Target: calponin-homology (CH) domain-containing protein from Pentapetalae: MATSIGIMDSAYFVGRNEILTWINNRLQLNLTRIEEAASGAVQCQMMDMTYPGVVPMHKVNFDAKTEYDMIQNYKVLQDVFNKLKIEKHIEVSRLVKGRPLDNLEFLQWLKRYCDSVNGGIMNENYNPVERRVKGGNRNVKGPKSSKSLQTNTMNYSGSGDSLSMN
Starting nanobody, numbered straight along its chain: QVQLVESGGGLVQAGASLRLSCAASGSMDGLTLVQQGWYRQAPGKQRELVAAIIVTVDKINYADSVKGRFTISRDRAKNMVYLQMNSLKPEDTAVYYCNFVFVSGPPALASWGQGTQVTVSS

Predicted structure:
Amino acid sequence: MATSIGIMDSAYFVGRNEILTWINNRLQLNLTRIEEAASGAVQCQMMDMTYPGVVPMHKVNFDAKTEYDMIQNYKVLQDVFNKLKIEKHIEVSRLVKGRPLDNLEFLQWLKRYCDSVNGGIMNENYNPVERRVKGGNRNVKGPKSSKSLQTNTMNYSGSGDSLSMN
Amino acid sequence: QVQLVESGGGLVQAGASLRLSCAASGSMDGLTLVQQGWYRQAPGKQRELVAAIIVTVDKINYADSVKGRFTISRDRAKNMVYLQMNSLKPEDTAVYYCNFVFVSGPPALASWGQGTQVTVSS
């Protein structure tokens, strides 16, 4: 049988929109661009969903905006990979630059890994919004998150935290 | 290629206990076991995780619906995984599947059993 060098398996054909749909549906998020996942927080939570409780979610920052803060998320991810004996090299310096193709490639690999573990089965016992809140990420709501969280935390004119640019 | 066979299912009354066993056979050469687990699928529902052991970190996870009633355990020497199911409820009625997850390269390799039926009558 000829080698498959230059021919990728079916998981390689997973496009940008399918990756965004996967992230948004699994983690109850509203990403519209791949580079929004450059912070490493999505990748950490995907691992936590795949192996519940394996990620110290209190160390994961979904509001990471600087490369320094994003690198801290990838350090958490690397430690999780080490604990799970995953020998995938994480190109952190390229990922944190927000380059769409680098981030897409890593997320494609991550989806393939997660699906290989759980057979593509959604973990109905995992509440991604609640998991983020308990980790200290209260402002990261999903499109179908609990309405009690949305109604209880909406202080539109007062706080302004989510509207801060900095 | 690893093959898994579940056993120990059956028909029981609510409140009873069952113990499921999962035996692995075939070559595991070059594979590193990462997780052993149990899933279940009730009629008309998607398969769901019941319990898992992440063997590389000795972490055990349970679905909320079974915590305190079910216990997962393993026999490393025999490549067996078990699910002790106590205080069974009609809601536990499902086909139960065991699952072994290996790292054999960049993607994980998961093996699944054929399933064993558990039926709990009220």
Every structure and every binding outcome here is computed by a prediction model; these are reasonable estimates, and none has been measured at the bench.

## Variant 1: V34D with A110T

V34 sits in the binder's CDR1 and rests against the target's Y51. A110, near the end of CDR3, only grazes the target's S116. V34D puts an acid in the first position, and A110T puts a small hydroxyl-bearing residue in the second. Is complex formation with the target favoured or disfavoured by V34D plus A110T?

Result: Disfavoured, the model predicts, and the working design stays as it was. In the modelled complex D34 hydrogen-bonds to Y51, and the T110 side chain bonds to the backbone of S116. However, the binder's T56 loses its hydrogen bond to the backbone of K83. A likely reason is that a charged side chain suits the face of an aromatic ring less well than a nonpolar one, though the two changes are not separated.

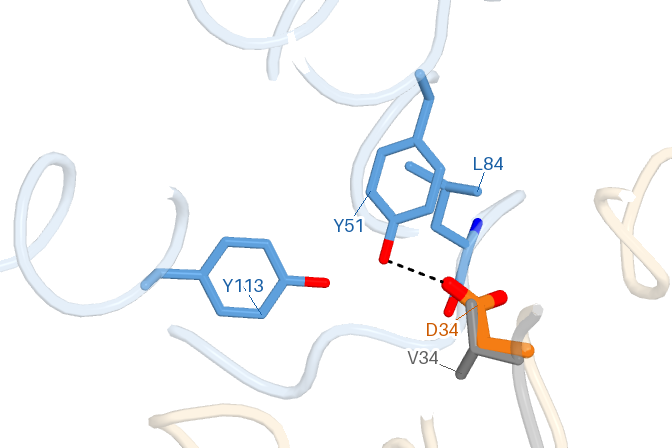
V34D in the binder's CDR1, with the old side chain in gray, the new one in orange and the target's Y51, L84 and Y113 in blue. The close-ups each come from a single predicted structure, whose polar contacts are dashed; a bond that most other predictions lack is treated as absent in the text.

## Variant 2: Q35V

Q35 is V34's neighbour in CDR1 and also lies against the target's Y51. The change swaps a mid-sized polar side chain for a smaller, nonpolar one. Claim: the Q35V variant is a better binder than the working design. Agree or disagree?

Result: Disagree; it is predicted to bind far worse, so Q35 stays. The model cannot settle on a reliable placement for this variant, so there are no new contacts to read. As this is a single change, the predicted loss belongs to position 35 itself. Valine may simply be too small to cover Y51 as glutamine does.

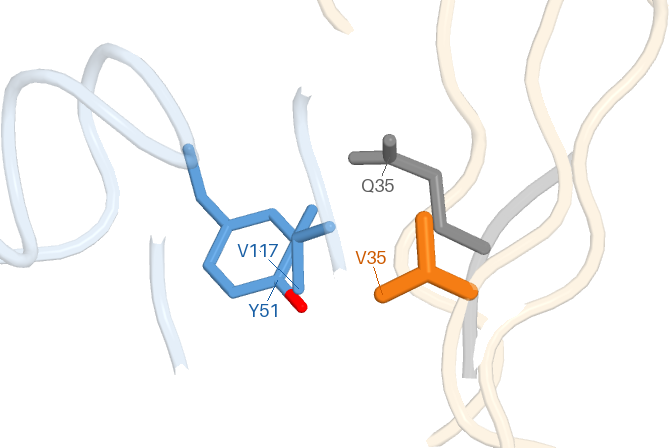
Q35V in the binder's CDR1, shown with the target's Y51 and V117.

## Variant 3: T56A, N61L and P106F

Two of these residues are in CDR2. The T56 side chain hydrogen-bonds to the backbone of the target's K83 and also lies along K85, while the N61 side chain bonds to the backbone of P52 and rests on that proline. P106, in CDR3, makes only slight contact with W109 and Y113. Claim: the T56A, N61L and P106F variant and the working design bind the target about equally. True or false?

Result: False; the variant is predicted to bind far worse, and none of its changes is kept. Again the model gives no trustworthy placement, so the new contacts are unknown. One plausible factor is that alanine cannot make the side-chain hydrogen bond that T56 made. With three changes at once, the blame cannot be assigned.

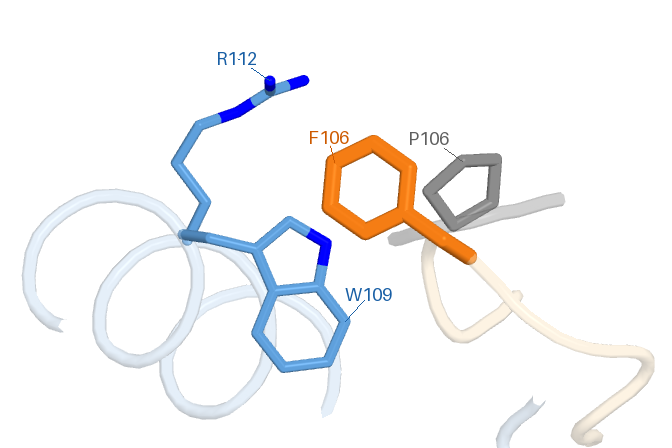
P106F in the binder's CDR3, shown with the target's W109 and R112.

## Variant 4: K59I

K59 is in CDR2 and rests on G53, part of the target loop that runs from Y51 to V54. The change replaces a long, positively charged side chain with a compact, nonpolar one. Predict the consequence of K59I for target engagement.

Result: Probably stronger engagement, and the working design now carries I59. The modelled contacts look modest: I59 lightly touches P52, G53 and V54. Contact alone therefore does not explain the gain. The likelier reason is polarity, since an uncharged side chain should be more at ease beside this mostly nonpolar stretch than a lysine.

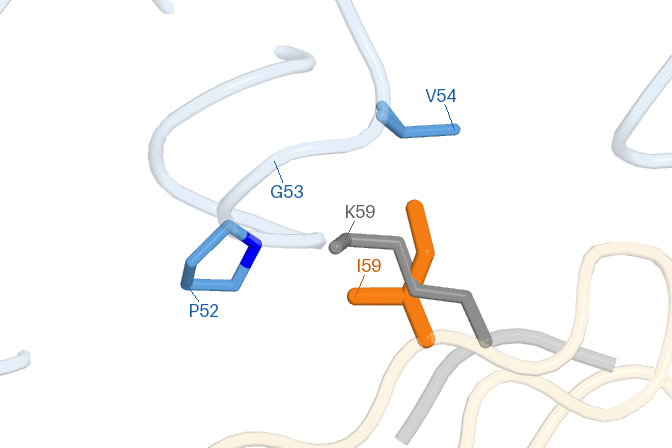
K59I in the binder's CDR2, shown with the target's P52, G53 and V54.

## Variant 5: I54M

I54, also in CDR2, lies against the target's Y51. Methionine is nonpolar too, but its chain is unbranched and more flexible. Does I54M give this binder better affinity for the target than the working design has?

Result: No, much poorer affinity is predicted, and I54 stays. M54 still rests on Y51 in the model, so the listed contacts do not explain so large a drop. One possibility is that the branched, stiffer isoleucine suits this spot better. The lesson is that keeping a side chain nonpolar, and keeping its partner, does not guarantee an equal result.

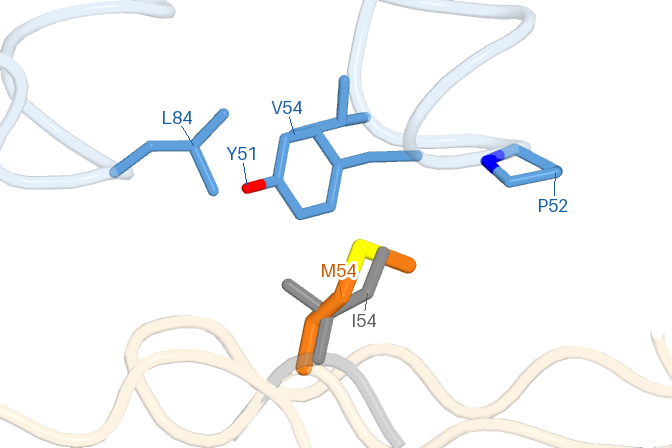
I54M in the binder's CDR2, shown with the target's Y51, P52, V54 and L84.

## Variant 6: T56E with I59F

Both positions are in CDR2. T56 still hydrogen-bonds through its side chain to the backbone of K83 and lies along K85. I59 lightly touches P52, G53 and V54. The changes bring in a negative charge at 56 and a large aromatic ring at 59. Is complex formation with the target favoured or disfavoured by T56E plus I59F?

Result: Strongly disfavoured, by prediction, and the working design keeps T56 and I59. No dependable placement emerges, so the fate of the contacts is unknown. An acid near two target lysines might sound attractive, yet the pair fares badly. Phenylalanine may be too bulky for the spot beside G53, but the two changes cannot be told apart here.

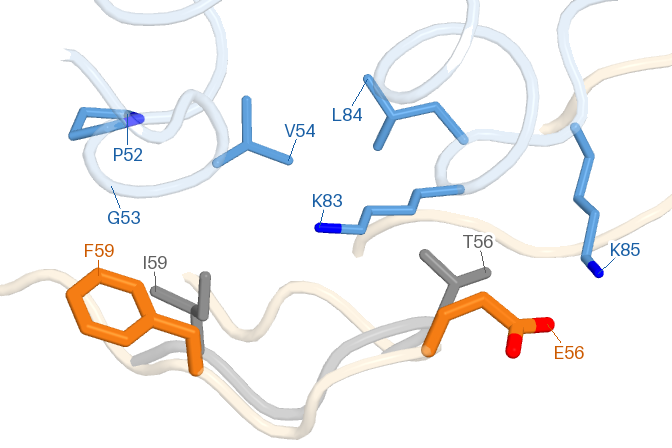
T56E and I59F laid onto the earlier design's pose, shown with the target's P52, G53, V54, K83, L84 and K85.

## Variant 7: I54Y with N61W

I54 rests on the target's Y51, and N61 both touches P52 and hydrogen-bonds to its backbone through its side chain. The variant places an aromatic residue at each of these CDR2 positions. Claim: the I54Y and N61W variant is a better binder than the working design. Agree or disagree?

Result: Disagree; it is predicted to be about equal, and the working design is unchanged. Y54 now covers both Y51 and P52, and its side chain bonds to the backbone of P52. W61 keeps only the packing against P52. The whole pose shifts: the binder's L49 reaches P52 and N125, while T32 leaves K85 and Y39 leaves I121. Gains and losses may roughly cancel.

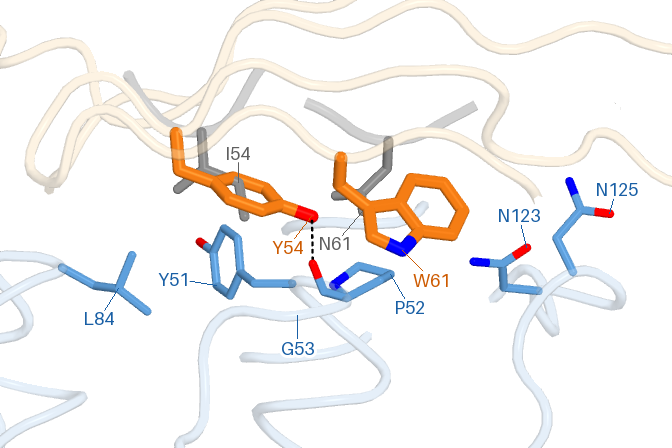
I54Y and N61W in the binder's CDR2, shown with the target's Y51, P52, G53, L84, N123 and N125.

## Variant 8: T56F with N99L

T56 keeps its two roles in CDR2, the side-chain bond to the backbone of K83 and the contact with K85. N99, in CDR3, only brushes the target's V117. Both changes exchange a polar side chain for a larger or greasier one. Claim: the T56F and N99L variant and the working design bind the target about equally. True or false?

Result: False; the variant is predicted to bind worse, and both original residues stay. F56 still lies against K85, but the bond to K83 is gone, and L99 touches V117 no more firmly than N99 did. A108 gains contact with S116, while the binder's E48 comes close to the target's like-charged E124. The lost hydrogen bond, which phenylalanine cannot make, is a likely contributor.

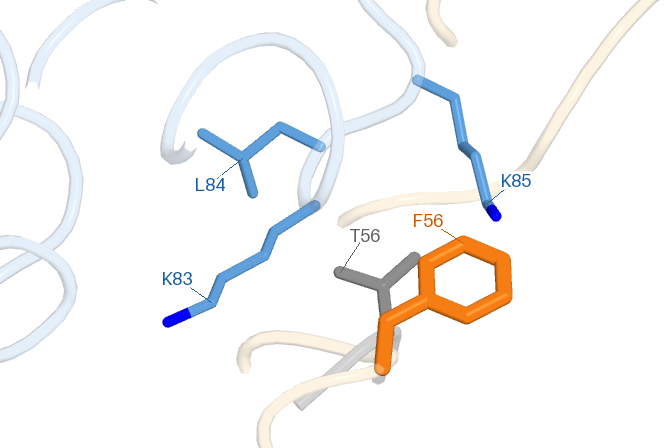
T56F in the binder's CDR2, shown with the target's K83, L84 and K85.

## Variant 9: D29S, T32I and N61S

D29 and T32 are in CDR1. D29 has no steady contact with the target, whereas T32 rests on K85. N61, in CDR2, touches P52 and hydrogen-bonds to its backbone. Predict the consequence of D29S, T32I and N61S together for target engagement.

Result: Probably stronger engagement, and all three changes join the working design. The new side chains themselves do little: S29 still has no steady contact, I32 lightly touches K85, and S61 lightly touches P52. The additions are in the framework, where E48 hydrogen-bonds to the target's N125, and L49 rests on P52 and bonds to N125 through its backbone. Those contacts may account for the gain, but no single change can claim it.

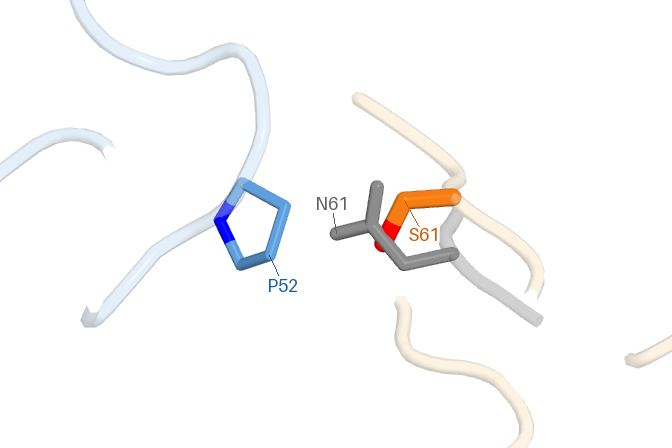
N61S in the binder's CDR2, shown with the target's P52.

## Variant 10: Q35N, I59L and A110R

In the current working design, Q35 lies against Y51, I59 rests on G53, and A110 lightly touches S116 and V117. The changes shorten the first side chain, reshape the second, and put a long, positively charged one in place of the small alanine. Does the Q35N, I59L and A110R combination give this binder better affinity for the target than the working design has?

Result: No, much poorer affinity is predicted, and nothing is carried forward. N35 still meets Y51, L59 reaches both G53 and V54, and R110 lies against V117. The one listed loss is framework residue Y39's contact with I121. A large charged side chain next to nonpolar V117 is a plausible problem, but the trio leaves the cause open.

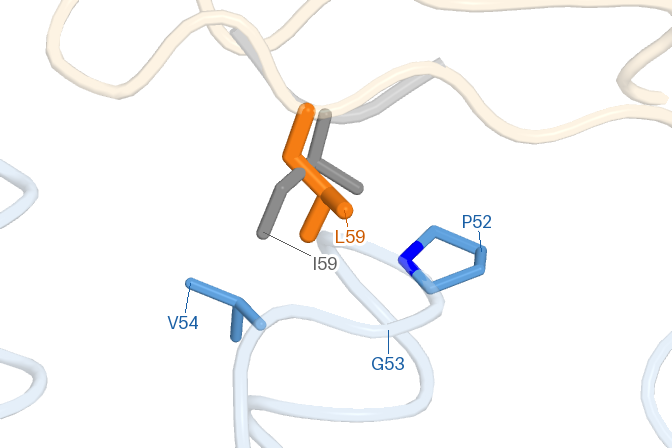
I59L in the binder's CDR2, shown with the target's P52, G53 and V54.

## Variant 11: I59F with A110G

I59 rests on the target's G53, and A110 has its light contact with S116 and V117. Phenylalanine enlarges the CDR2 position, while glycine strips the CDR3 position of its side chain. Is complex formation with the target favoured or disfavoured by I59F plus A110G?

Result: Strongly disfavoured, the model predicts, so I59 and A110 remain. F59 still touches G53, and G110 forms a backbone-to-backbone hydrogen bond with S116. Q46, L49 and S61 also gain contacts, with E124, N123 and P52 respectively. Against that, Y39 loses I121, A63 loses N125 and V103 loses K85. The larger ring may disturb its surroundings, though the pairing prevents a firm conclusion.

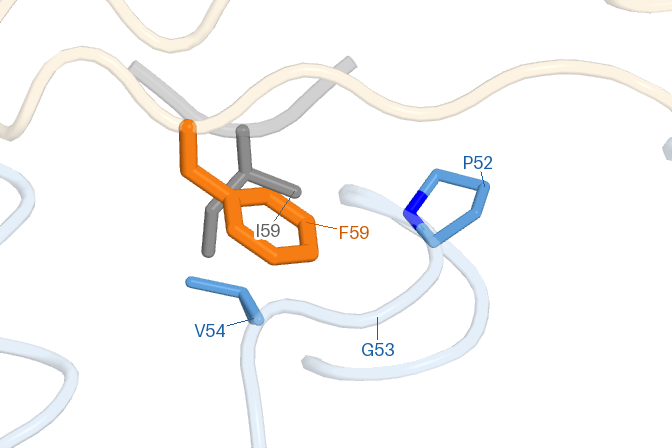
I59F in the binder's CDR2, shown with the target's P52, G53 and V54.

## Variant 12: Q35Y with A110L

Q35 lies against Y51, and A110 lightly touches S116 and V117. Both changes add bulk, an aromatic ring in CDR1 and a larger nonpolar side chain in CDR3. Claim: the Q35Y and A110L variant is a better binder than the working design. Agree or disagree?

Result: Disagree; it is predicted to bind worse, and the working design stands. Y35 still meets Y51, and L110 makes fuller contact with S116 and V117. Nearby, however, P107 loses its contact with S116, and A108 loses its backbone hydrogen bond to the same residue. Extra bulk may gain contact in one place and cost it next door.

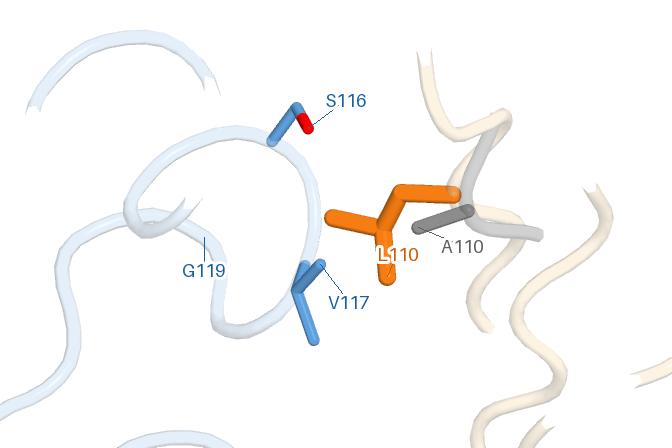
A110L in the binder's CDR3, shown with the target's S116, V117 and G119.

## Variant 13: A110S

A110 is changed on its own here. It touches S116 and V117 only lightly, and serine adds little more than a hydroxyl group. Claim: the A110S variant and the working design bind the target about equally. True or false?

Result: True, about equally, by prediction, and alanine is retained. The S110 side chain hydrogen-bonds to the backbone of V117, yet this brings no clear predicted benefit. The new bond may do little more than repay the cost of taking the hydroxyl away from water.

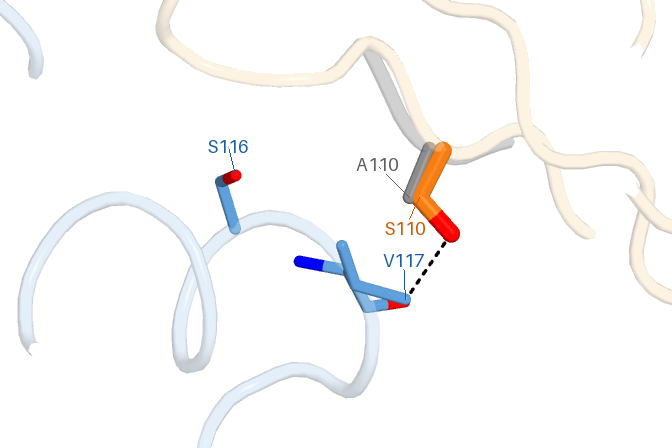
A110S in the binder's CDR3, shown with the target's S116 and V117.

## Variant 14: V101T with P107R

Both residues are in CDR3, where V101 rests on the target's V117 and P107 on S116. Threonine is close to valine in size but more polar, while arginine is long and positively charged. Predict the consequence of V101T plus P107R for target engagement.

Result: Probably stronger engagement, and the working design takes both changes. T101 now touches Y51 as well as V117, while R107 only grazes Y113. CDR3 also finds new partners: V103 moves from K85 to I86, G105 forms a backbone-to-backbone hydrogen bond with E87, and P106 trades W109 for K88. Y39 loses I121. Valine meeting nonpolar I86 is a sensible match, but the credit is shared between the two changes.

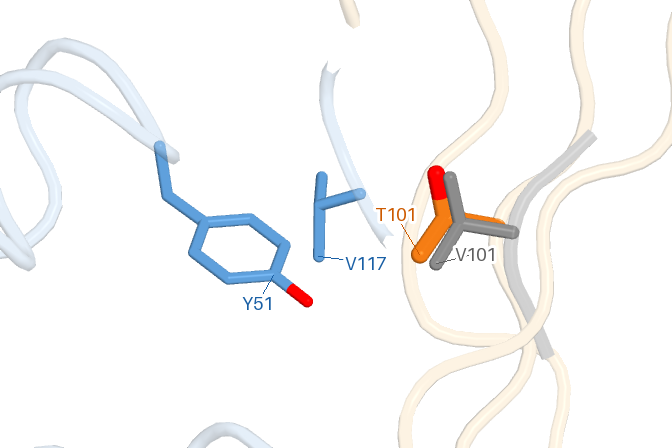
V101T in the binder's CDR3, shown with the target's Y51 and V117.

## Variant 15: V57S with A108V

V57, in CDR2, lies against the target's K83, and A108, in CDR3, rests on Y113. The first change makes a side chain smaller and polar; the second adds nonpolar bulk. Does V57S plus A108V give this binder better affinity for the target than the working design has?

Result: No, much poorer affinity is predicted, and V57 and A108 stay. S57 has no steady contact, while V108 spreads over Y113, S116 and V117, and I59 gains V54. Elsewhere V34 and T101 both leave Y51, and V103 leaves I86. The added bulk at 108 may come at its neighbours' expense, but the loss at 57 could matter just as much.

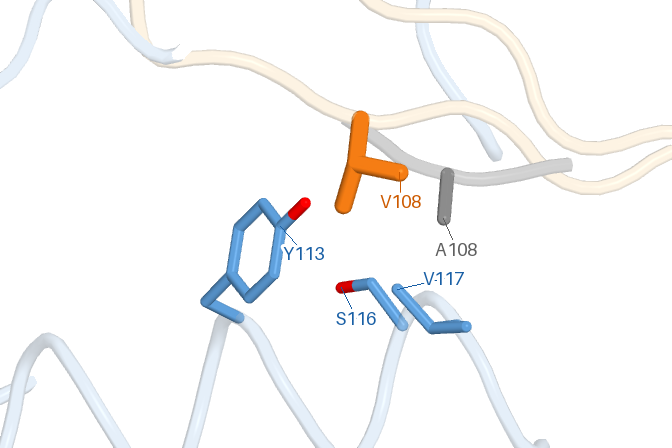
A108V in the binder's CDR3, shown with the target's Y113, S116 and V117.

## Variant 16: S61R, G105N and P106V

S61, in CDR2, lightly touches P52. In CDR3, G105 shares a backbone-to-backbone hydrogen bond with E87, and P106 rests on K88 while its backbone bonds to W109. Is complex formation with the target favoured or disfavoured by S61R, G105N and P106V together?

Result: Strongly disfavoured, by prediction, and none of the three is adopted. Locally the contacts survive: R61 rests on P52, N105 keeps its bond with E87, and V106 keeps both of P106's contacts. Yet the pose as a whole shifts. The listed contacts do not explain the size of the loss, and the changes are not separated.

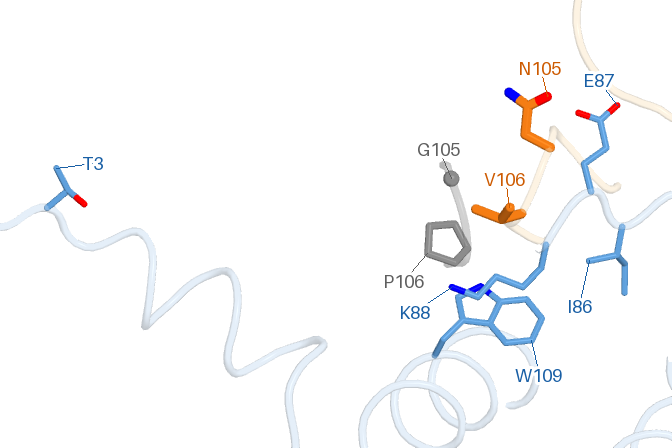
G105N and P106V in the binder's CDR3, shown with the target's T3, I86, E87, K88 and W109.

## Variant 17: S61R with G105S

S61 and G105 have the same roles as before, a light touch on P52 and a backbone-to-backbone bond with E87. P106 is left alone. Claim: the S61R and G105S variant is a better binder than the working design. Agree or disagree?

Result: Disagree; it is predicted to bind far worse, and the working design keeps S61 and G105. The R61 side chain bonds to the backbone of G53, and the S105 side chain bonds to the backbone of E87. In exchange, G105's backbone-to-backbone bond is lost, V103 leaves I86, and P106's backbone loses W109. Those CDR3 losses are a likely part of the drop.

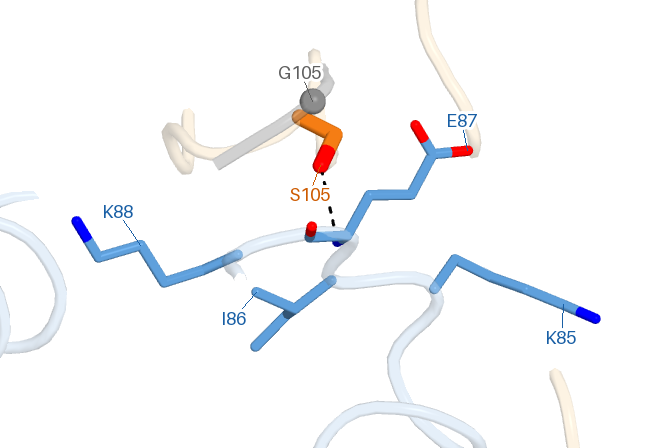
G105S in the binder's CDR3, shown with the target's K85, I86, E87 and K88.

## The final design

The best design overall carries D29S, T32I, K59I, N61S, V101T and P107R, and is predicted to bind far better than the starting nanobody: QVQLVESGGGLVQAGASLRLSCAASGSMSGLILVQQGWYRQAPGKQRELVAAIIVTVDIISYADSVKGRFTISRDRAKNMVYLQMNSLKPEDTAVYYCNFTFVSGPRALASWGQGTQVTVSS

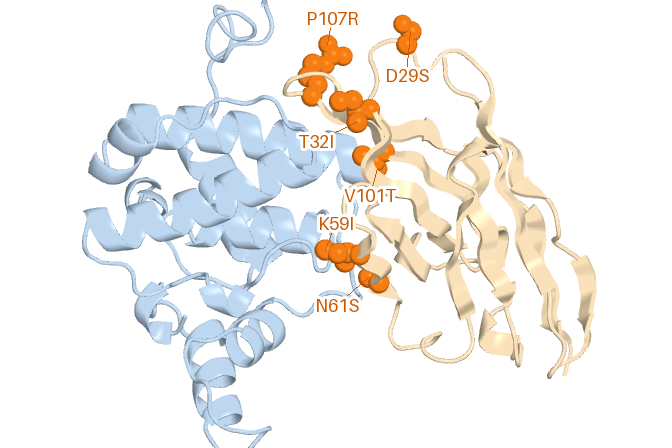
The whole final complex, with the target in pale blue, the binder in pale orange and the side chains that differ from the start as orange spheres.

## What this target wants from a binder

The predictions favor a close fit around the target's Y51 to V54 loop. Q35 and I54 both rest on Y51, and each suffers a large predicted loss when changed alone, to valine and methionine respectively. At 54, tyrosine is tolerated alongside N61W. At 59, a compact nonpolar isoleucine is favored over lysine; leucine and phenylalanine appear only in losing combinations. At 61, small serine belongs to a winning set, while arginine appears in two losing ones.

Around K83 and K85, the predictions favor keeping T56, whose side chain bonds to the backbone of K83. Alanine, glutamate and phenylalanine all fare worse there, though always with other changes present. V57 also looks worth keeping, on thinner evidence.

In CDR3, the pattern favors T101 against Y51 and V117, V103 against I86, and an unaltered G105 beside E87. Position 110 favors something small: serine alone matches alanine, while arginine and leucine occur only in losing variants. Small is not sufficient, since glycine and threonine also sit in losing pairs.

What to avoid, on these predictions, is bulk or charge beside P52, G53 and V117, and judging a change by its new contacts alone. Several variants gain a hydrogen bond and are still predicted to bind worse.